Side-chain swaps in a minibinder against fructose PTS transporter subunit IIA

The starting design is a helical minibinder of 63 residues that lays its first and third helices against fructose PTS transporter subunit IIA from Bacillota. All structures and outcomes here come from prediction, not from measurements of binding.

Target sequence: MEFKKITNENLVFLKQKIKTKEDAIKFLARKLYDEGKLTSYEEYLEAVMYRETLSPTGFERGLAIPHGKSKSVKEAAFAAMTLETPIENWESVDSNNKVELIFLIAVPESEGGNTHIQILSELVTRLSNEDYMNMLLNSKTKKELFNNLDIKEKKEQIKEEIRIQNESKKISISNNSMPCRYSTYIYVSRSIN

Starting binder: SSSRVRSLFKLYDRLMRIVFGPVDPEEARRDLAEVKRRAEREGMDPDDIAREILKVLKRYLSQ

The predicted pose of the binder on its target:
Amino acid sequence: MEFKKITNENLVFLKQKIKTKEDAIKFLARKLYDEGKLTSYEEYLEAVMYRETLSPTGFERGLAIPHGKSKSVKEAAFAAMTLETPIENWESVDSNNKVELIFLIAVPESEGGNTHIQILSELVTRLSNEDYMNMLLNSKTKKELFNNLDIKEKKEQIKEEIRIQNESKKISISNNSMPCRYSTYIYVSRSIN
Amino acid sequence: SSSRVRSLFKLYDRLMRIVFGPVDPEEARRDLAEVKRRAEREGMDPDDIAREILKVLKRYLSQ
């Protein structure tokens, strides 16, 4: 997944002086609206705030990923910010979490949970790398933060390129004489299930 | 590295609570534990681990 397709330079913000979870969510939701991602700021904000009442969106190591699905979301997108001073009262699964990096995710209601979990999963996977998280936190401009979102380790980039090439070969090979749609090129590596 | 792998499983354990709430499906937890055992046994890299975890999460999202 490429983050440059679901966010932009105008949706990332550095070292903000925002002190509460509510104000952080309001700020980012407003920016999503200003960038044309939402048809209604108020409807989207209500969805996110309702979601916040259900379970924590703070993680650990300074991370929070508030999110909401709404009819008012035109396309999947996120806005992000780093904080100058951590927010200490963001309800988190780690009760010691002091939030300094926030991603607000917006997903159209029509796309369901799969798009939502894909974006969350990609963020969590990249942020499991402390060097990646520190690179984001140390960004000096909006352009730098935006460009850093898609930076991967060299070996990770090589492995992803190989995987994409292998999927293209499987698609090209598998369909020439088959009347049914089940895929036989889903072989041993995918039969883990 | 093993530090990143531990961080990855810890973050995904947190993600489970976000996606499924305070009580996640028992089968999803068992399947994630199997992914963890396989990852440790085979020395899987974090991107491959993440793809296997995502398969587990997607299986139980519509339940």

On binder helix 1, Leu8, Leu11, Tyr12 and Leu15 cover the target helix running from Ile117 to Ser128, with Arg4 at its far end. Lys10, Arg14 and Ile18 face the target loop carrying Phe59 and Glu60. From helix 3, Leu54, Leu57 and Leu61 gather around target Ile117. Each variant is made from, and compared with, the best design so far, called the incumbent. Swaps always name binder residues.

The first variant combines p.Leu8Gln, p.Asp47Gly and p.Arg51His, and comes out far behind in the prediction. Leu8 had rested on target Thr125 and Ser128, Asp47 lay near target Glu156, and binder Arg51 had no lasting contact. The variant cannot be placed reliably. Lost hydrophobic packing or a helix loosened by glycine could be responsible.

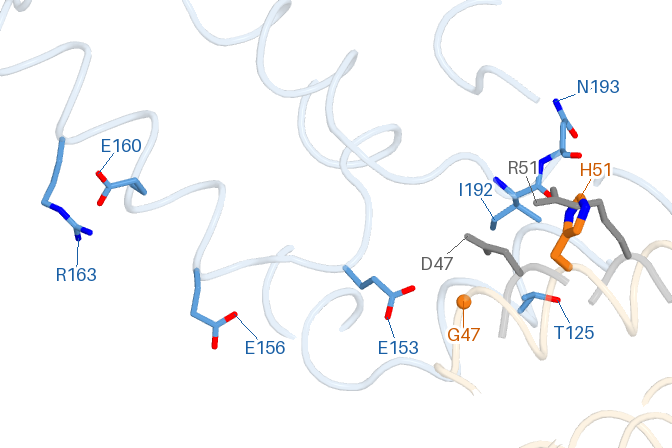
The p.Arg51His and p.Asp47Gly swaps near target Glu156, Glu160 and Arg163, with old side chains gray, new ones orange and target residues blue. Here and below, any dashes link polar atoms that lie close in one sampled model; the description keeps to bonds found in a majority of the models.

The swap p.Tyr12Phe is predicted to be harmless, though no gain. The ring still lies against target Ser121 and Val124, but the hydrogen bonds to Ser121 and Thr125 go with the hydroxyl. This suggests that packing matters more here than those bonds. The incumbent keeps tyrosine.

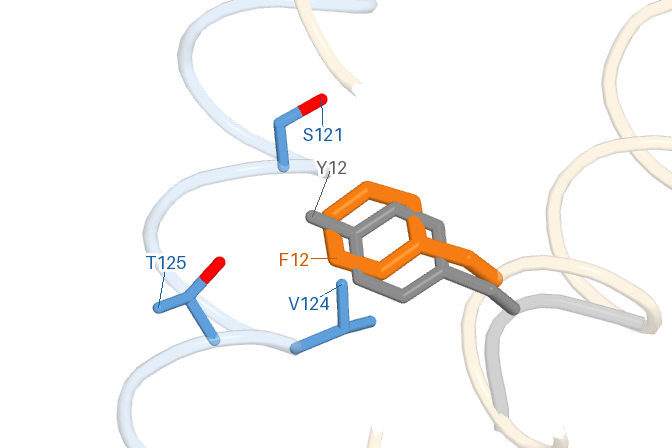
The p.Tyr12Phe swap beside target Ser121, Val124 and Thr125.

With p.Arg4Phe, the modelled interaction gets much weaker. Arginine had hydrogen-bonded to target Ser128 and the Thr125 backbone, leaned on Asn129 and formed a salt bridge with Glu156. A phenyl ring offers neither charge nor hydrogen-bond donors, which may explain why no dependable pose emerges.

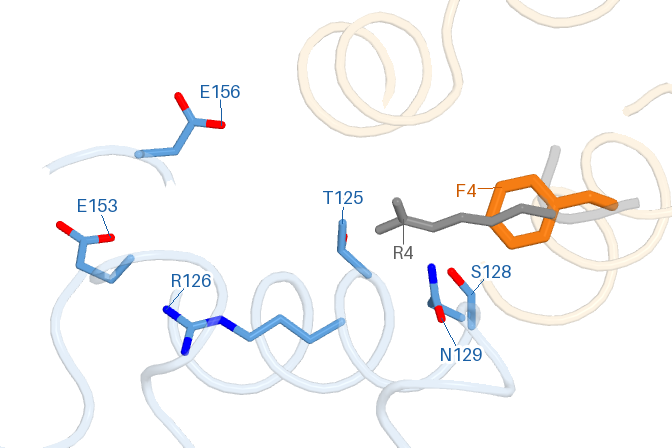
The p.Arg4Phe swap near target Thr125, Ser128, Asn129 and Glu156.

Together, p.Leu8Pro, p.Lys10Asn and p.Arg59His are predicted to be very harmful. Proline probably distorts helix 1 where Leu8 met the target helix, and asparagine cannot keep Lys10's salt bridge to target Glu60. Binder Arg59 had no regular partner. The docking is uncertain, and the three effects cannot be separated.

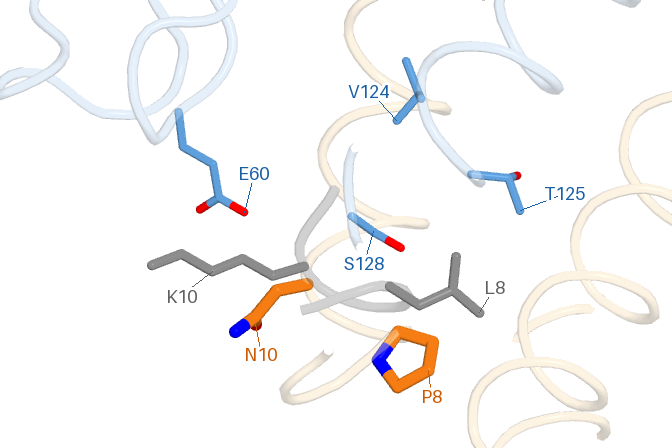
The p.Leu8Pro and p.Lys10Asn swaps with target Glu60, Thr125 and Ser128.

The p.Arg4Asn variant falls far behind in the prediction, with no settled placement. Asparagine can donate hydrogen bonds, but it is short and neutral, so polarity alone seems a poor substitute for arginine's reach and charge.

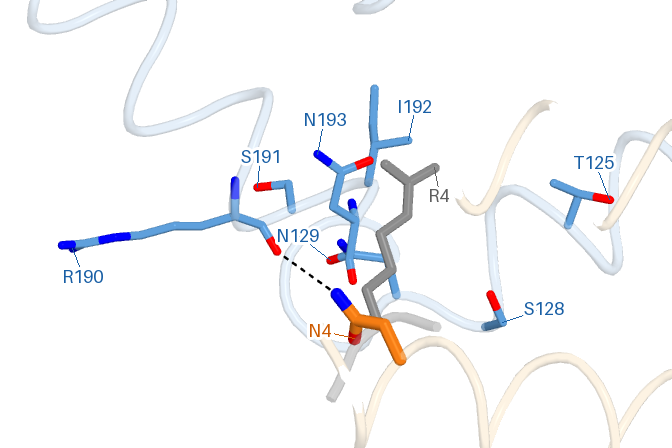
The p.Arg4Asn swap near target Thr125, Ser128 and Asn129.

Introducing p.Ile18Tyr weakens the modelled interaction. Isoleucine had touched target Phe59 while its backbone hydrogen-bonded to target Arg51. The larger ring may not fit beside this loop, although the new pose is too uncertain to tell.

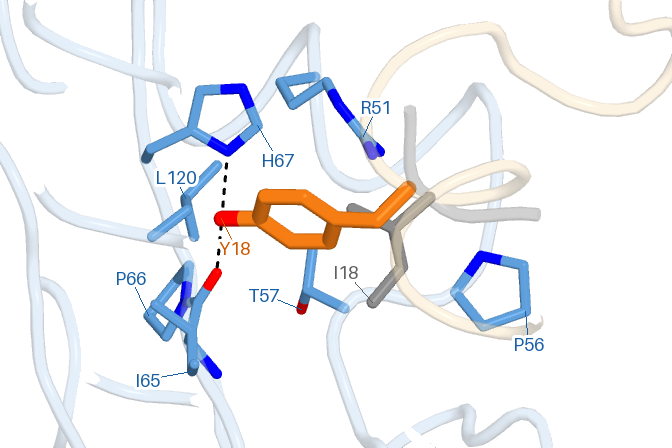
The p.Ile18Tyr swap among target Arg51, Pro56, Thr57 and His67.

The swap p.Arg4Tyr is predicted to be strongly harmful and yields no trustworthy pose. Like phenylalanine and asparagine, tyrosine lacks the charged guanidinium group, which apparently helps secure the binder near target Ser128.

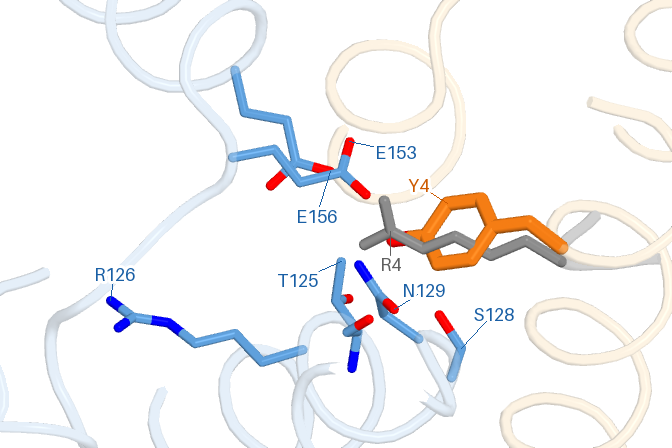
The p.Arg4Tyr variant laid onto the earlier design's pose, near target Thr125, Ser128 and Glu156.

After p.Arg38Leu, the modelled interaction is about unchanged. Neither side chain makes a stable target contact from this helix 2 position, consistent with the neutral result. The swap is not kept.

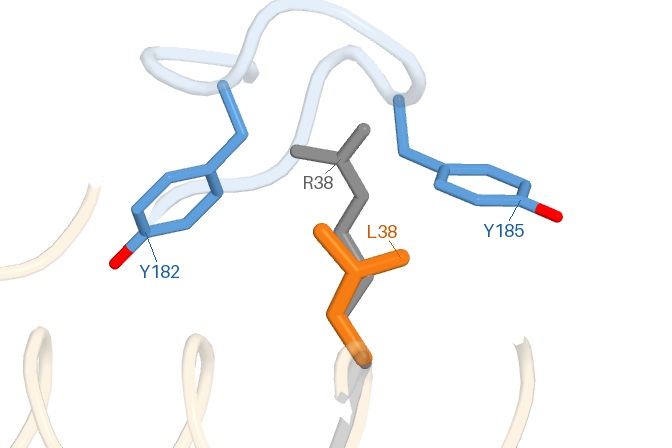
The p.Arg38Leu swap with target Tyr182 and Tyr185, the old binder laid onto the new pose.

The p.Lys55Ala variant comes out level in the prediction. This helix 3 lysine only grazed target Arg190, so alanine seems to give up little. The starting design remains the incumbent.

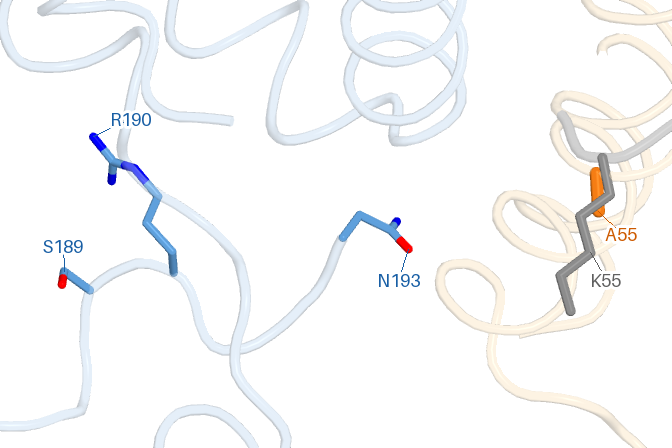
The p.Lys55Ala swap near target Ser189, Arg190 and Asn193.

Combining p.Arg4Ala, p.Asp48Ser and p.Leu57Phe is predicted to be harmful, and leaves the binding mode unresolved. Alanine removes Arg4's polar tip, phenylalanine adds bulk where Leu57 met target Ile117, and Asp48 had no persistent contact. The setback fits the other Arg4 swaps, though it is smaller and cannot be assigned to one change.

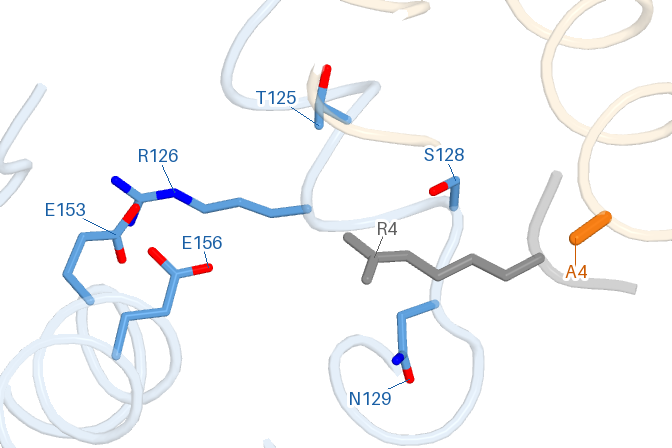
The p.Arg4Ala swap beside target Thr125, Ser128, Asn129 and Glu156.

A variant carrying p.Arg14Ala, p.Asp47Phe and p.Leu61Ile comes out behind in the prediction. Arg14 had lain across target Phe59 and Val93 and paired with Glu60, a span alanine is probably too short to cover. The other swaps remove a charge near target Glu156 and reshape a side chain on target Ile117. Without a reliable pose, the cause stays open.

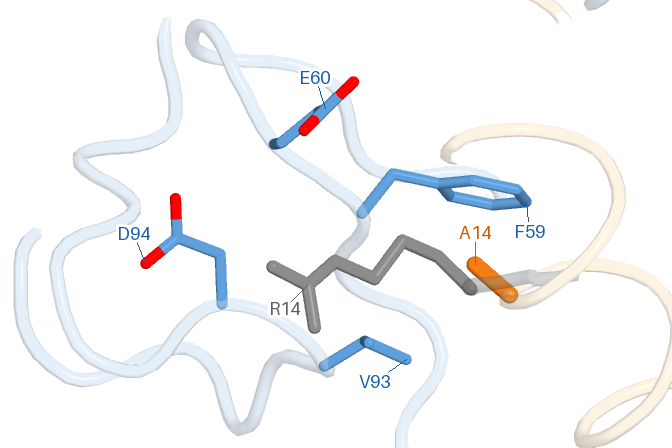
The p.Arg14Ala swap with target Phe59, Glu60 and Val93.

With p.Ala50Val, p.Arg51Asp and p.Leu54Glu, all on helix 3, the modelled interaction gets weaker. Ala50 had sat against target Thr125 and Leu54 against target Ile117, while binder Arg51 had no fixed partner. A carboxylate beside hydrophobic Ile117 is a plausible liability, but the swaps come together and their new contacts are uncertain.

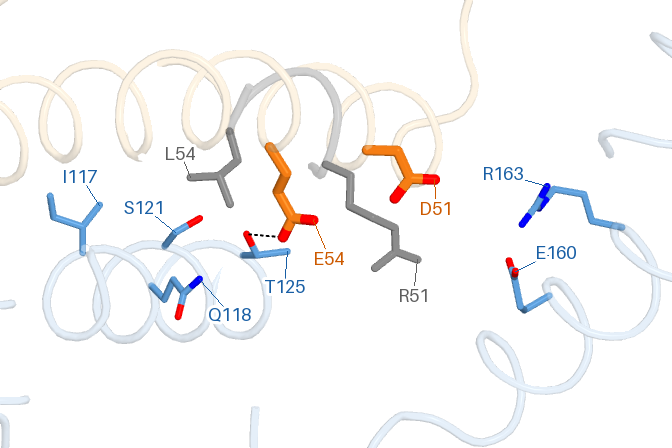
The p.Leu54Glu and p.Arg51Asp swaps near target Ile117, Gln118, Glu160 and Arg163.

The p.Leu11Met variant comes out far ahead in the prediction and becomes the incumbent. Leucine had contacted target Phe59, Glu60, Val124 and Ser128. Methionine keeps Phe59 and Ser128, gives up the other two and reaches Leu127. Its longer, unbranched chain probably fits better between the target's loop and helix. Elsewhere, Lys58 replaces Val19 on target Ile117, Ser7 loses its hydrogen bond to target Arg61, Arg4 stops packing against target Ser128, and Asp45 approaches the like charge of target Glu156.

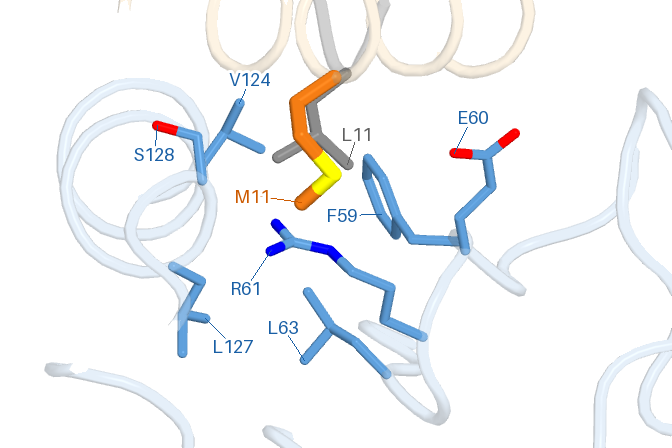
The p.Leu11Met swap among target Phe59, Val124, Leu127 and Ser128.

Adding p.Arg14Leu, p.Asp45Asn and p.Pro46Leu is predicted to be helpful, and all three carry forward with Met11. Leu14 gives up the hydrogen bonds that the incumbent's arginine made to target Gly58 and Ser92, but still covers Phe59 and Val93 and also rests on Glu60. Asn45, in a loop, loses both a salt bridge to target Lys159 and a repulsion with Glu156. Leu46 drops proline's faint target contacts. Binder Asp47 also escapes Glu156, while Arg4 loses its bond to the target Thr125 backbone. Hydrophobic packing and reduced repulsion may both contribute, but no swap is tested alone.

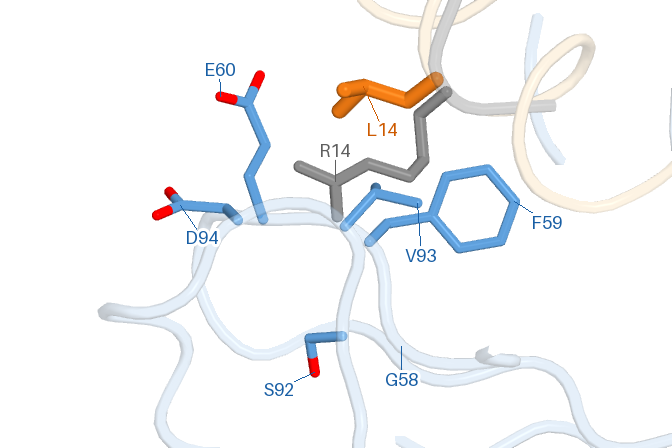
The p.Arg14Leu swap beside target Phe59, Glu60, Ser92 and Val93.

The modelled interaction becomes much weaker with p.Ser7Thr, p.Leu8Gln and p.Leu57Met. Thr7 presses on target Ser128, Gln8 trades packing against target Thr125 for a hydrogen bond, and Met57 stays on target Ile117. The binder shifts, and Ile18 loses a backbone hydrogen bond to target Ser55. The new contacts may come at the expense of the overall fit.

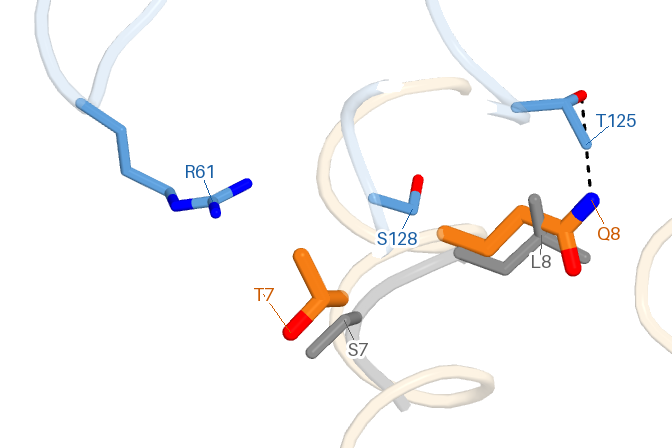
The p.Leu8Gln and p.Ser7Thr swaps with target Arg61, Thr125 and Ser128.

The set p.Tyr12Leu, p.Leu14Met and p.Leu57Tyr lands far behind in the prediction. Leu12 still touches target Ser121 and Val124 but lacks the ring and its hydrogen bonds. Met14 leaves target Glu60 and Val93 for Ile65 and His67, and Tyr57 loses target Ile117. As the binder moves, Leu15 comes off target Phe59 and Val124. The disturbed packing probably matters, though no one swap can be blamed.

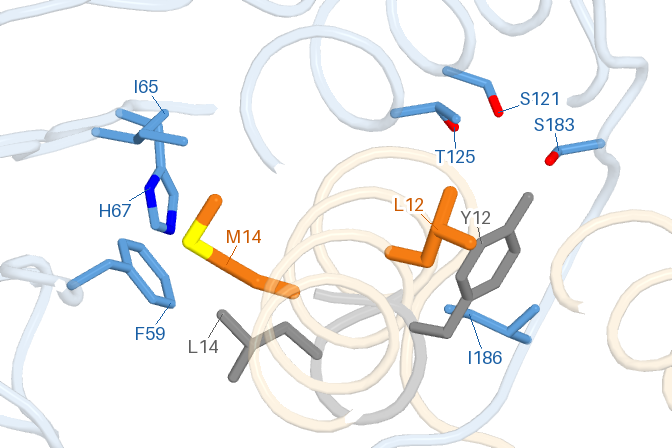
The p.Leu14Met and p.Tyr12Leu swaps near target Phe59, His67 and Ser121, the old binder laid onto the new pose.

On its own, p.Ser7Thr is predicted to be very harmful. Serine only brushed target Ser128, whereas threonine sits against it, and Met11 loses contact with target Leu127. The added methyl group may prop helix 1 away from the target. This swap could therefore account for the setback of the earlier variant containing it.

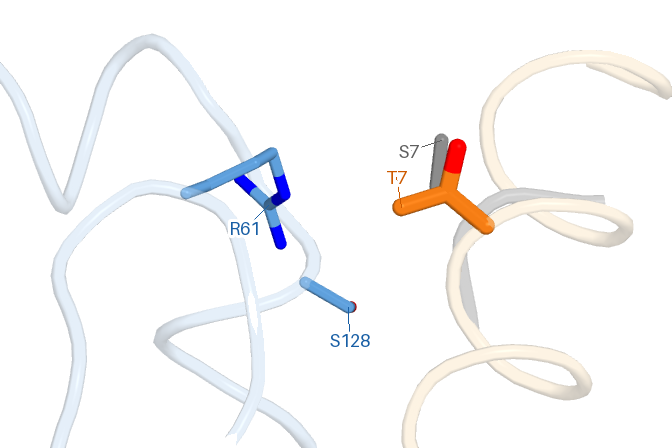
The p.Ser7Thr swap beside target Arg61 and Ser128.

The best design overall carries p.Leu11Met, p.Arg14Leu, p.Asp45Asn and p.Pro46Leu. It comes out far ahead of the start in the prediction, with a confidently modelled interface.

Final binder: SSSRVRSLFKMYDLLMRIVFGPVDPEEARRDLAEVKRRAEREGMNLDDIAREILKVLKRYLSQ

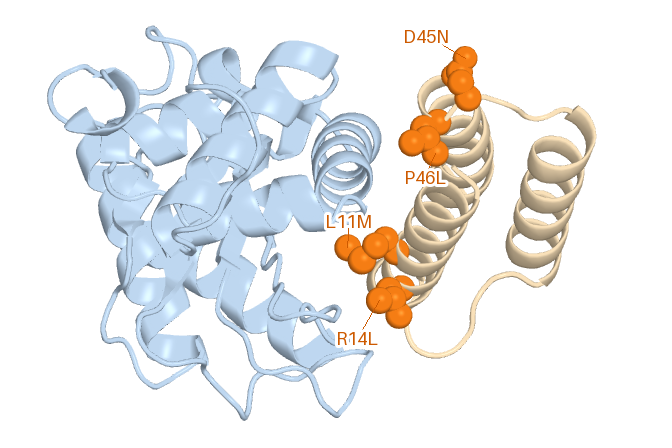
The whole final complex, with the target pale blue, the binder pale orange and side chains that differ from the start as orange spheres.

Against this target, the predictions favor a largely hydrophobic helix 1 face bridging the target's Phe59 loop and Ile117 to Ser128 helix. The clearest preferences are methionine at binder position 11, reaching target Leu127, arginine at 4, hydrogen-bonding to target Ser128, and a small serine at 7. Position 12 accepts tyrosine or phenylalanine, and position 18 does better with isoleucine than tyrosine. With less direct support, the predictions favor leucines at 8, 14 and 15, Lys10 paired with target Glu60, and leucines at 54, 57 and 61 around target Ile117. They disfavor replacing Arg4 or branching position 7 and, more tentatively, proline within helix 1 or acidic side chains facing target Ile117 or Glu156.